# Refining a minibinder against an archaeal Mrr domain protein

The target is an archaeal protein containing a type IV restriction endonuclease Mrr domain, and the sequence used here may cover just one domain. Its binding site combines strands, loops and the end of a helix, with hydrophobic side chains lying among charged ones.

Target sequence: MSRGSLIELASKYFRQNGYTIEKDAVLEGISGLPRKFDMVIRKGKEQHSVWIKDWKRTVGVNIVINMDKASEDVGFPKPVMISDKFSGHAKAYANRRGITLLSKRQILRMLG

Starting minibinder, 63 residues: ERRERRAIRRMKRRVRRIARKGGRRARRELRRQFAKEYGATLYRKKGKYIIFYNGKNHEVDVQ

The two are predicted to dock like this:
């Protein structure tokens, strides 16, 4: 279960927090490009696109920017990215843009 | 309940107008207006326009 483990942890975390999950969502951007998201999560009035990067390497700012662009293209505000570690530049960008970055450690701590 | 259904009907009519004659700029503007006026998200999936409003997805029949 090596490649699917972060997706499974994220799923458990979102469901525990009251979200429903649509996995492997493909949405049509205004650009005309199809945009893939590992999940779309929904709770009450909230709807978020999600990228999951099950990588050992640190996620840099360029990856977060690419998700931000894909999410804006499909009209979804406040996307979420899940991975092991994020660079300081990625965190700063996400903070300015209202993007949520969740680390694997944060998810494991919240699941207990 | 009835106000929610009226809101959805109004939003669907606006989407249908954009789908017939609107370009990318008009679609982007409508997305902004739906967010501001209704707290709704307008998006597209499998060739269909969808409005997410009050926790529900509503498909718009444009043809």
């Amino acid at each position: 279960m090596s490649r699917g483990s972060l997706i499974e942890l994220a799923s458990k975390y979102f469901r525990q927090n009251g979200y429903t999950i649509e996995k492997d969502a493909v949405l049509e951007g205004i650009s005309g490009l199809p945009r893939k998201f590992d999940m779309v999560i929904r709770k009450g009035k909230e709807q978020h696109s999600v990228w999951i990067k099950d990588w050992k390497r640190t996620v840099g700012v360029n990856i977060v920017i690419n998700m931000d662009k894909a999410s804006e293209d499909v009209g979804f505000p406040k996307p979420v990215m899940i991975s092991d570690k994020f660079s300081g530049h990625a965190k700063a960008y996400a903070n300015r843009r209202g993007i949520t970055l969740l680390s694997k450690r944060q998810i494991l701590r919240m699941l207990g | 309940e009835r106000r929610e259904r009226r809101a959805i009907r109004r939003m669907k009519r606006r989407v249908r107008r954009i789908a017939r004659k609107g370009g990318r700029r008009a679609r982007r503007e409508l997305r902004r207006q739906f967010a501001k006026e209704y707290g709704a998200t307008l998006y597209r999936k499998k060739g269909k326009y969808i409005i997410f409003y009050n926790g529900k997805n509503h498909e718009v029949d444009v043809q």

At the start, R24, R27, R28 and R31 on the binder's second helix gather around target I30. On the binder's first strand, Y43 rests against target L27 and F76, while binder R44 and K45 form salt bridges with target E28 and E22, respectively. On its second strand, F52 lies against target K45, E46 and Q47. Note that each chain has a K45.

All structures and binding outcomes here come from prediction rather than measurement. Each trial makes replacements in the binder and is compared with the running best.

## 1. R27Y

R27Y ranks better than the starting design and becomes the running best. Both arginine and tyrosine lean on target I30 from the second helix, so the contacts alone do not explain the gain. A plausible reading is that a rigid aromatic ring covers isoleucine better than a flexible, charged chain does.

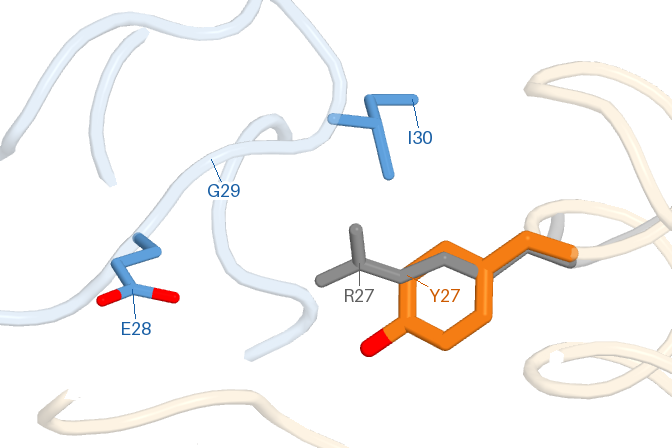
Binder R27Y is shown with the old side chain in gray, the new one in orange, and target E28, G29 and I30 in blue. In every panel, a dashed line is a polar contact in that particular model; the text counts only contacts that most of the models share.

## 2. Y27M and F52R

Together, Y27M and F52R rank far worse and are dropped. Methionine still touches target I30. On the second strand, arginine gives up phenylalanine's packing against target K45 and E46. It hydrogen-bonds to the backbone of target G44, but also brings a positive charge close to target R42. Repulsion is a likely cost, though the methionine may contribute too.

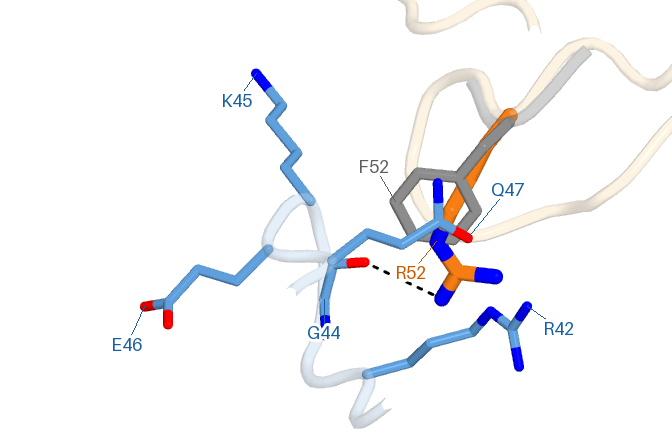
Binder F52R is shown beside target R42, G44, K45, E46 and Q47.

## 3. Y27L, R31Y and N54H

The combination of Y27L, R31Y and N54H underperforms in silico, so the running best stands. Binder Y31 preserves packing with target I30 and G75 but lacks arginine's hydrogen bonds to the backbone of target E72 and D73. Arginine is well suited to donating such bonds, so their loss may matter. Binder L27 still meets target I30, and loop position 54 only grazes target K45 before and after.

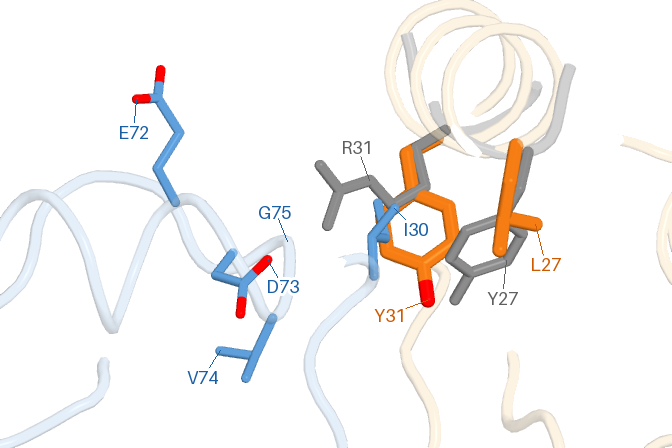
Binder R31Y and Y27L appear with target I30 and E72 through G75.

## 4. Y27L, G39N and L42F

Y27L, G39N and L42F are jointly predicted to destabilize the complex and are not kept. Binder L27 again touches target I30, loop position 39 has no steady partner, and strand position 42 barely reaches the target. Binder T41 also loses contact with target F76. Y27L is common to this setback and the previous one, which suggests a preference for tyrosine without isolating it.

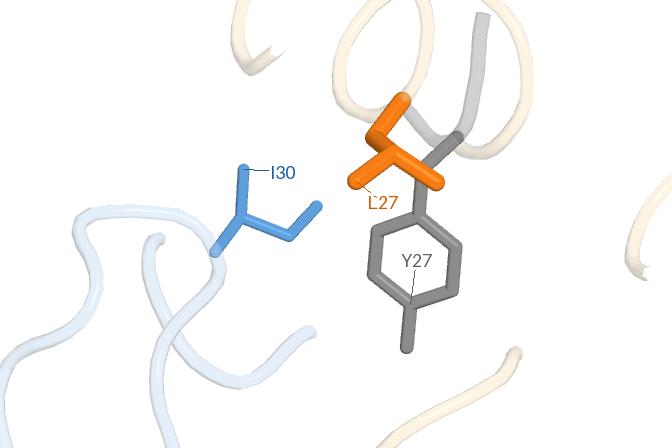
Binder Y27L is drawn next to target I30.

## 5. G39N

G39N alone ranks about the same, and the running best is unchanged. The new loop asparagine merely brushes target K45. Its neutrality suggests that the loss in trial 4 comes from Y27L, L42F or the combination.

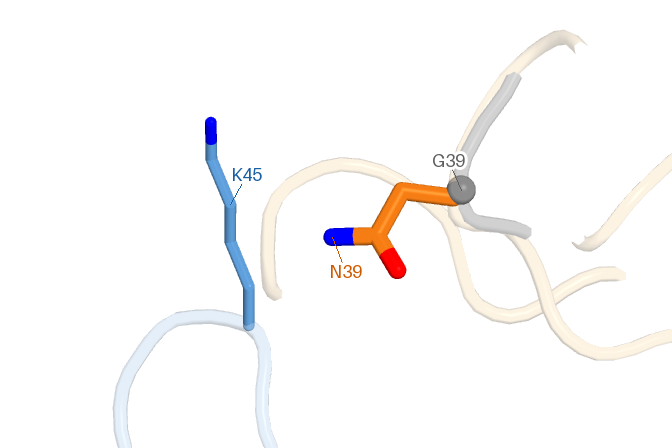
Binder G39N is shown with target K45.

## 6. A35K and Y38P

With A35K and Y38P, the design outperforms the running best in silico, and both are carried forward. Neither position makes steady contact with the target, before or after. Elsewhere, binder Y27 gains a hydrogen bond to the backbone of target E28, while binder T41 loses its packing with target F76. Proline restricts backbone motion and may reshape the loop after the second helix, but the two replacements are not tested separately.

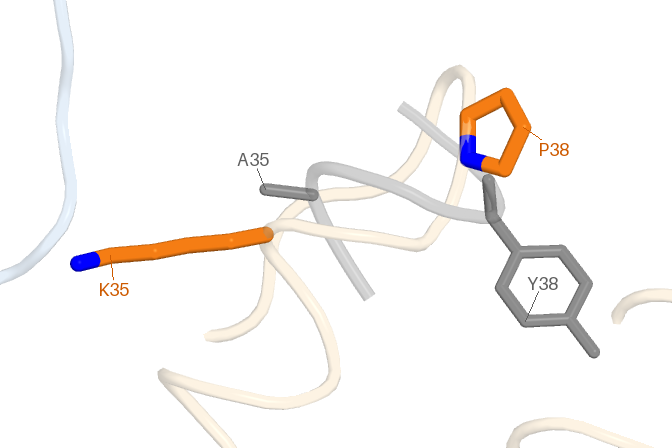
Binder A35K and Y38P are shown with the old binder laid onto the new pose and no target residue close enough to draw.

## 7. G39N, T41S and F52L

G39N, T41S and F52L together are predicted to stabilize the complex, giving a new running best. Where binder T41 hardly reached the target, S41 hydrogen-bonds to the backbone of target K45 and packs against target Q47. Binder L52 keeps target K45 and Q47 and trades target E46 for R42 and G44. The backbone of binder E37 also bonds to target K45, and binder R24 engages target I30, as it did at the start.

Smaller side chains may let the two strands settle more closely against the target. Since G39N was neutral alone, the strand replacements are the likelier contributors.

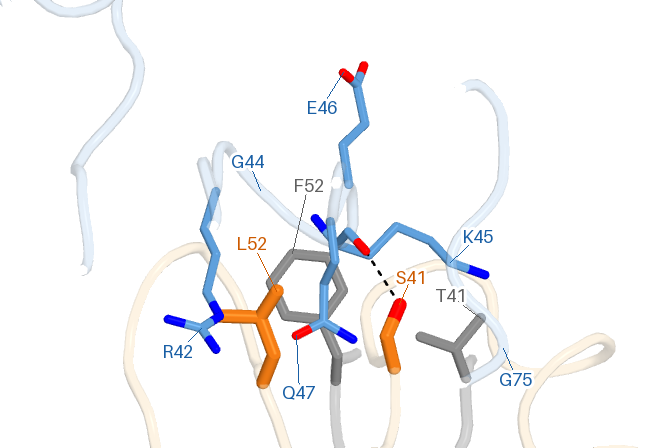
Binder F52L and T41S appear with target R42, G44 through Q47, and G75.

## 8. R31K, E37D and L52E

R31K, E37D and L52E rank far worse as a set and are discarded. The prediction cannot place this binder reliably, so only the old contacts can guide us. Lysine may fail to reproduce binder R31's bonds to the backbone of target E72 and D73, and glutamate puts a charge where binder L52 was packed. The loop residue E37 bonded through its backbone, which aspartate could in principle also do.

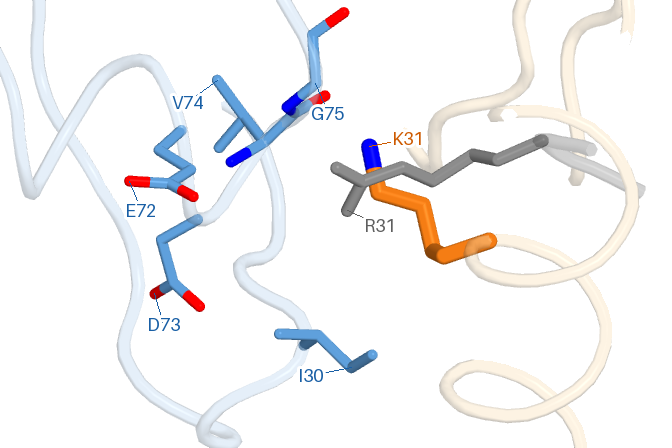
Binder R31K is shown with target I30 and E72 through G75.

## 9. R31Q, P38Y and S41T

The design carrying R31Q, P38Y and S41T underperforms heavily in silico and is set aside. Again, no dependable pose emerges. Two replacements reverse parts of earlier improvements, while glutamine is shorter than arginine and may not reach the backbone of target E72 and D73. Any of the three could contribute.

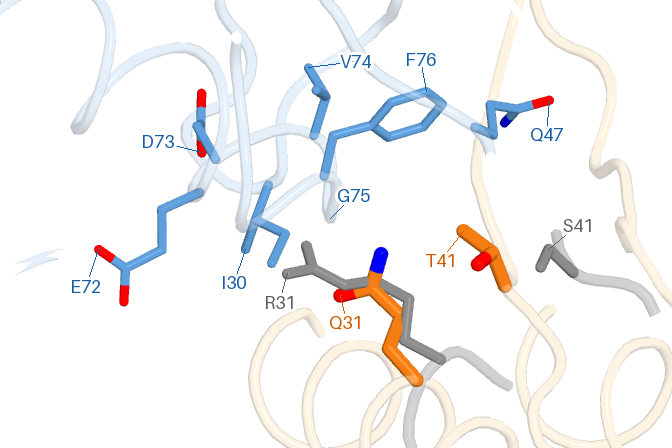
Binder R31Q and S41T are drawn with target I30, Q47 and E72 through F76.

## 10. I8V

I8V leaves the ranking essentially unchanged and is not adopted. This first-helix position has no steady target contact with either side chain. Binder Y27 loses its packing against target G29, apparently at little cost.

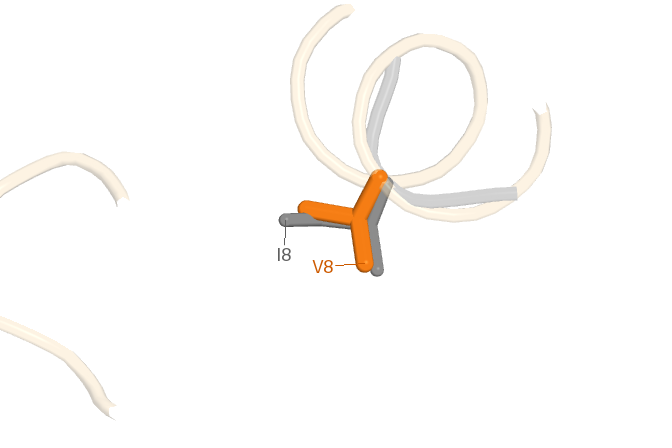
Binder I8V is shown with no target residue near enough to draw.

## 11. R44K

R44K performs on a par with the running best in silico, so arginine stays. On the first strand, lysine keeps both the backbone-to-backbone hydrogen bond and the salt bridge with target E28, and adds some packing there. This suggests that either long, positive side chain can serve.

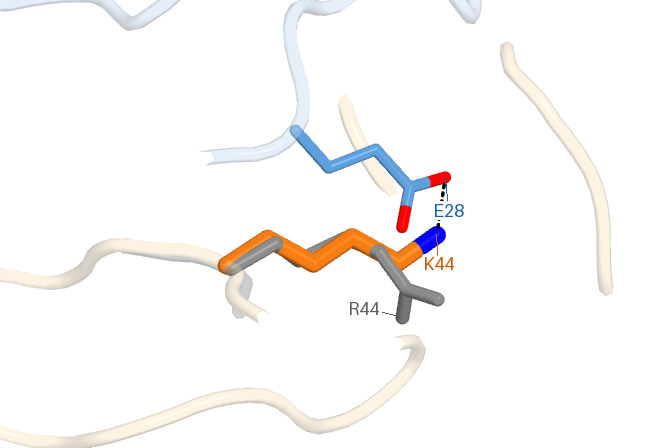
Binder R44K is shown beside target E28.

## 12. F34Y and L52K

F34Y with L52K is predicted to destabilize the complex greatly, and neither is kept. Helix position 34 has little contact to lose. Binder K52 bonds to the backbone of target G44, but of leucine's packing partners it retains only target Q47. Binder S41's bond to target K45 and binder R24's packing against target I30 also disappear. As in trial 2, a positive side chain seems ill suited to a patch containing target R42 and K45.

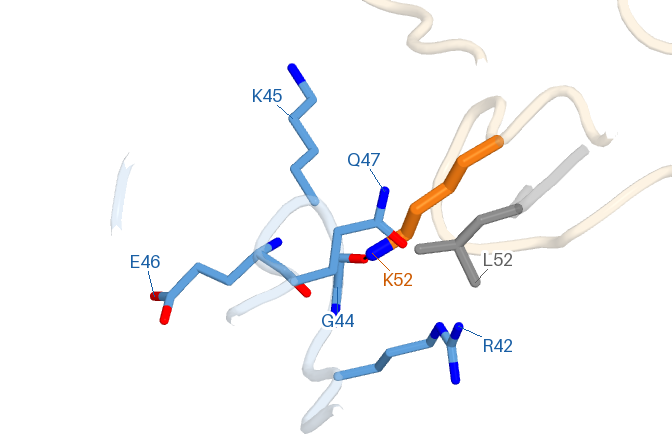
Binder L52K appears with target R42 and G44 through Q47.

## 13. Y27H, G47E and N57Q

Y27H, G47E and N57Q rank far worse, leaving the running best in place. Histidine still covers target G29 and I30 but lacks tyrosine's bond to the backbone of target E28. Binder E47 keeps its own backbone bond to target E28, yet introduces an acid near that acid, in a loop that may need glycine's flexibility. Position 57, on the third strand, only skims target R42 either way. The first two replacements are the stronger suspects.

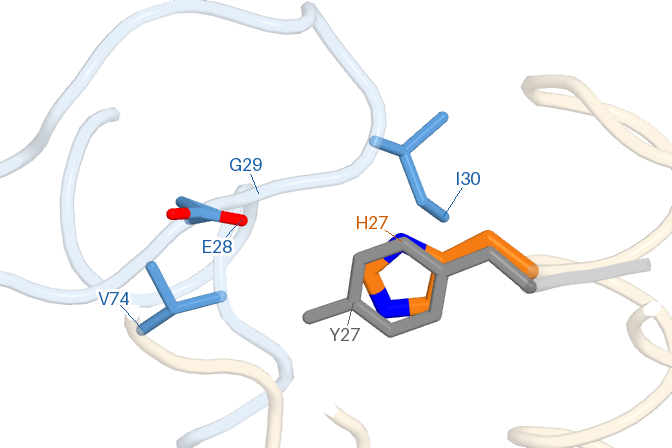
Binder Y27H is shown with target E28, G29, I30 and V74.

## 14. Y53A

Y53A is predicted to leave the complex about as stable as before and is not carried forward. Both side chains scarcely touch target G44, although binder S41 loses its packing with target Q47. Adjacent strand residues point in opposite directions, which may explain why a large ring is dispensable right beside binder L52.

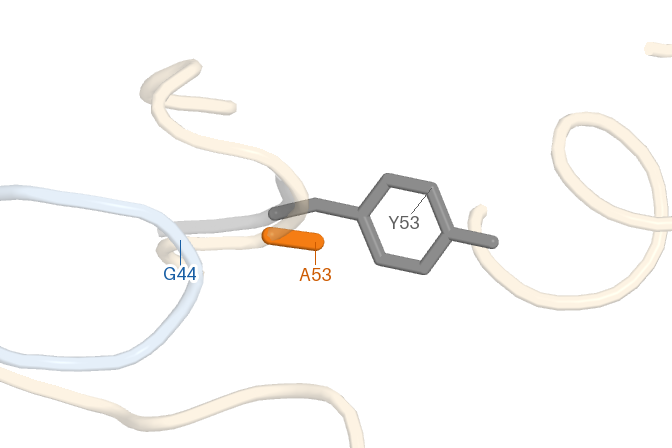
Binder Y53A is drawn with target G44.

## 15. G55L

G55L alone underperforms by a wide margin in silico and is rejected. The loop glycine makes a backbone-to-backbone hydrogen bond with target G44. Leucine exchanges this for packing against target K43 and G44, and binder S41 loses its bond to target K45 while gaining one to target Q47. The bulkier residue probably prevents the close backbone approach that glycine allows. New packing need not make up for such a loss.

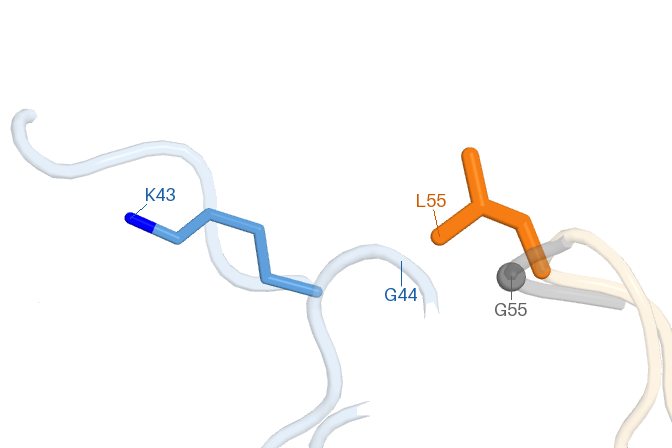
Binder G55L is shown beside target K43 and G44.

## 16. R24N, G47N and L52N

Introducing R24N, G47N and L52N makes the design rank far worse, so none is retained. Binder N24 preserves the contacts with target I30, and N47 preserves the backbone bond to target E28. Binder N52, however, packs only against target Q47, and binder E37 and S41 both lose their bonds to target K45. Asparagine is close to leucine in size, so this hints that position 52 needs nonpolar character, though the other replacements may share the cost.

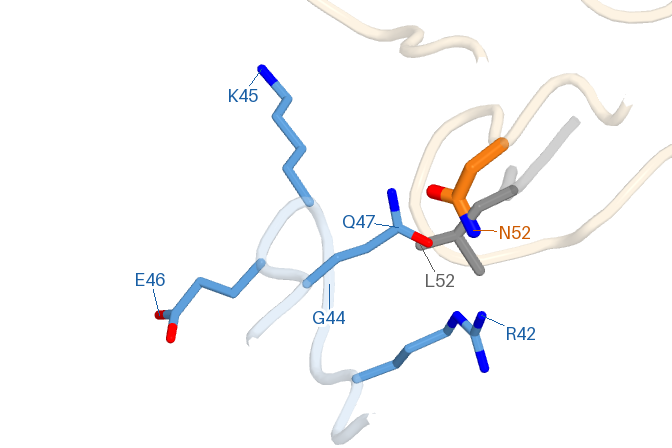
Binder L52N appears with target R42 and G44 through Q47.

## 17. K35H, R44T and N54S

K35H, R44T and N54S are predicted to destabilize the complex severely and are dropped. There is no trustworthy pose to inspect. In the running best, binder K35 and N54 barely reach the target, whereas R44 forms a salt bridge with target E28. Short, neutral threonine cannot supply that pairing as lysine did, making R44T the likeliest cause.

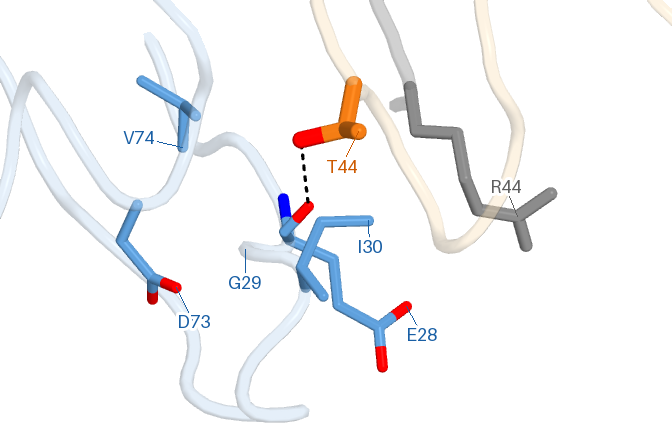
Binder R44T is shown with target E28, G29, I30, D73 and V74.

## 18. S41N, K45R and D61E

S41N, K45R and D61E rank worse, and the running best holds. Binder R45 keeps the salt bridge to target E22 and the packing with target L27, while loop position 61 still lacks steady contact. Binder N41 retains the bond to target K45 but no longer packs against target Q47, and binder R24 loses its bond to the backbone of target I30. These losses may account for the decline, but no single replacement can be blamed.

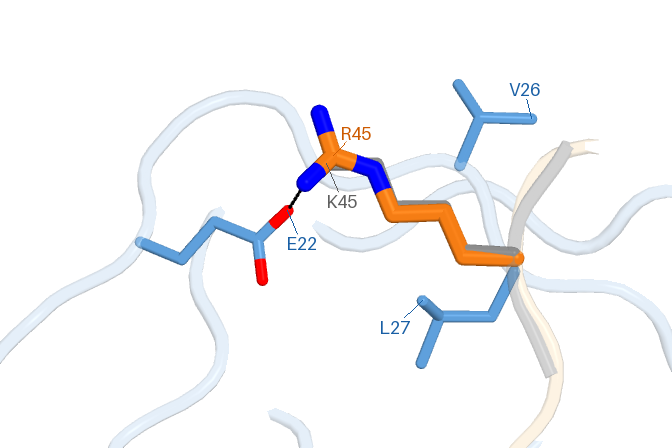
Binder K45R is drawn with target E22, V26 and L27.

## The final design and what the predictions favor

The overall best is the design from trial 7, carrying R27Y, A35K, Y38P, G39N, T41S and F52L. It ranks far better than the start, and its interface is predicted with confidence.

Final sequence: ERRERRAIRRMKRRVRRIARKGGRRAYRELRRQFKKEPNASLYRKKGKYIILYNGKNHEVDVQ

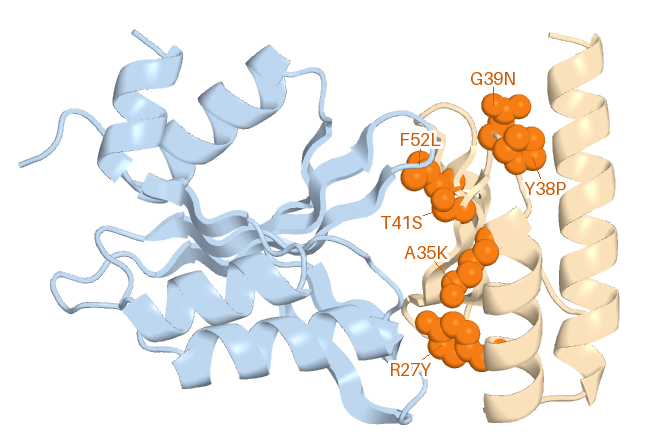
The whole final complex is shown with the target in pale blue, the binder in pale orange, and side chains that differ from the start as orange spheres.

The predictions favor a helix that surrounds target I30 with binder R24, Y27, R28 and R31. Tyrosine at 27 has direct support from a single replacement, and in the final model it both packs and bonds to the target backbone. Arginine at 31 reaches the backbone of target E72 and D73, and every design lacking it fares worse, though always with other replacements present.

Along the binder's first strand, they favor a long, positive residue at 44, either arginine or lysine, facing target E28. Small, polar serine appears to suit position 41. Binder K45 pairs with target E22, and binder Y43, which is never varied, packs against target L27, R42, Q47 and F76.

Near target R42 through Q47, they favor a hydrophobic residue such as leucine at binder position 52 and glycine at 55. Binder K35 and P38 help as a pair, perhaps indirectly, while positions 8, 39 and 53 tolerate the replacements tried. The clearest thing to avoid is bulk at 55. On the less direct evidence of combined replacements, the predictions also disfavor charged or polar residues at 52, losing the positive charge at 44, and replacing binder Y27, R31 or G47.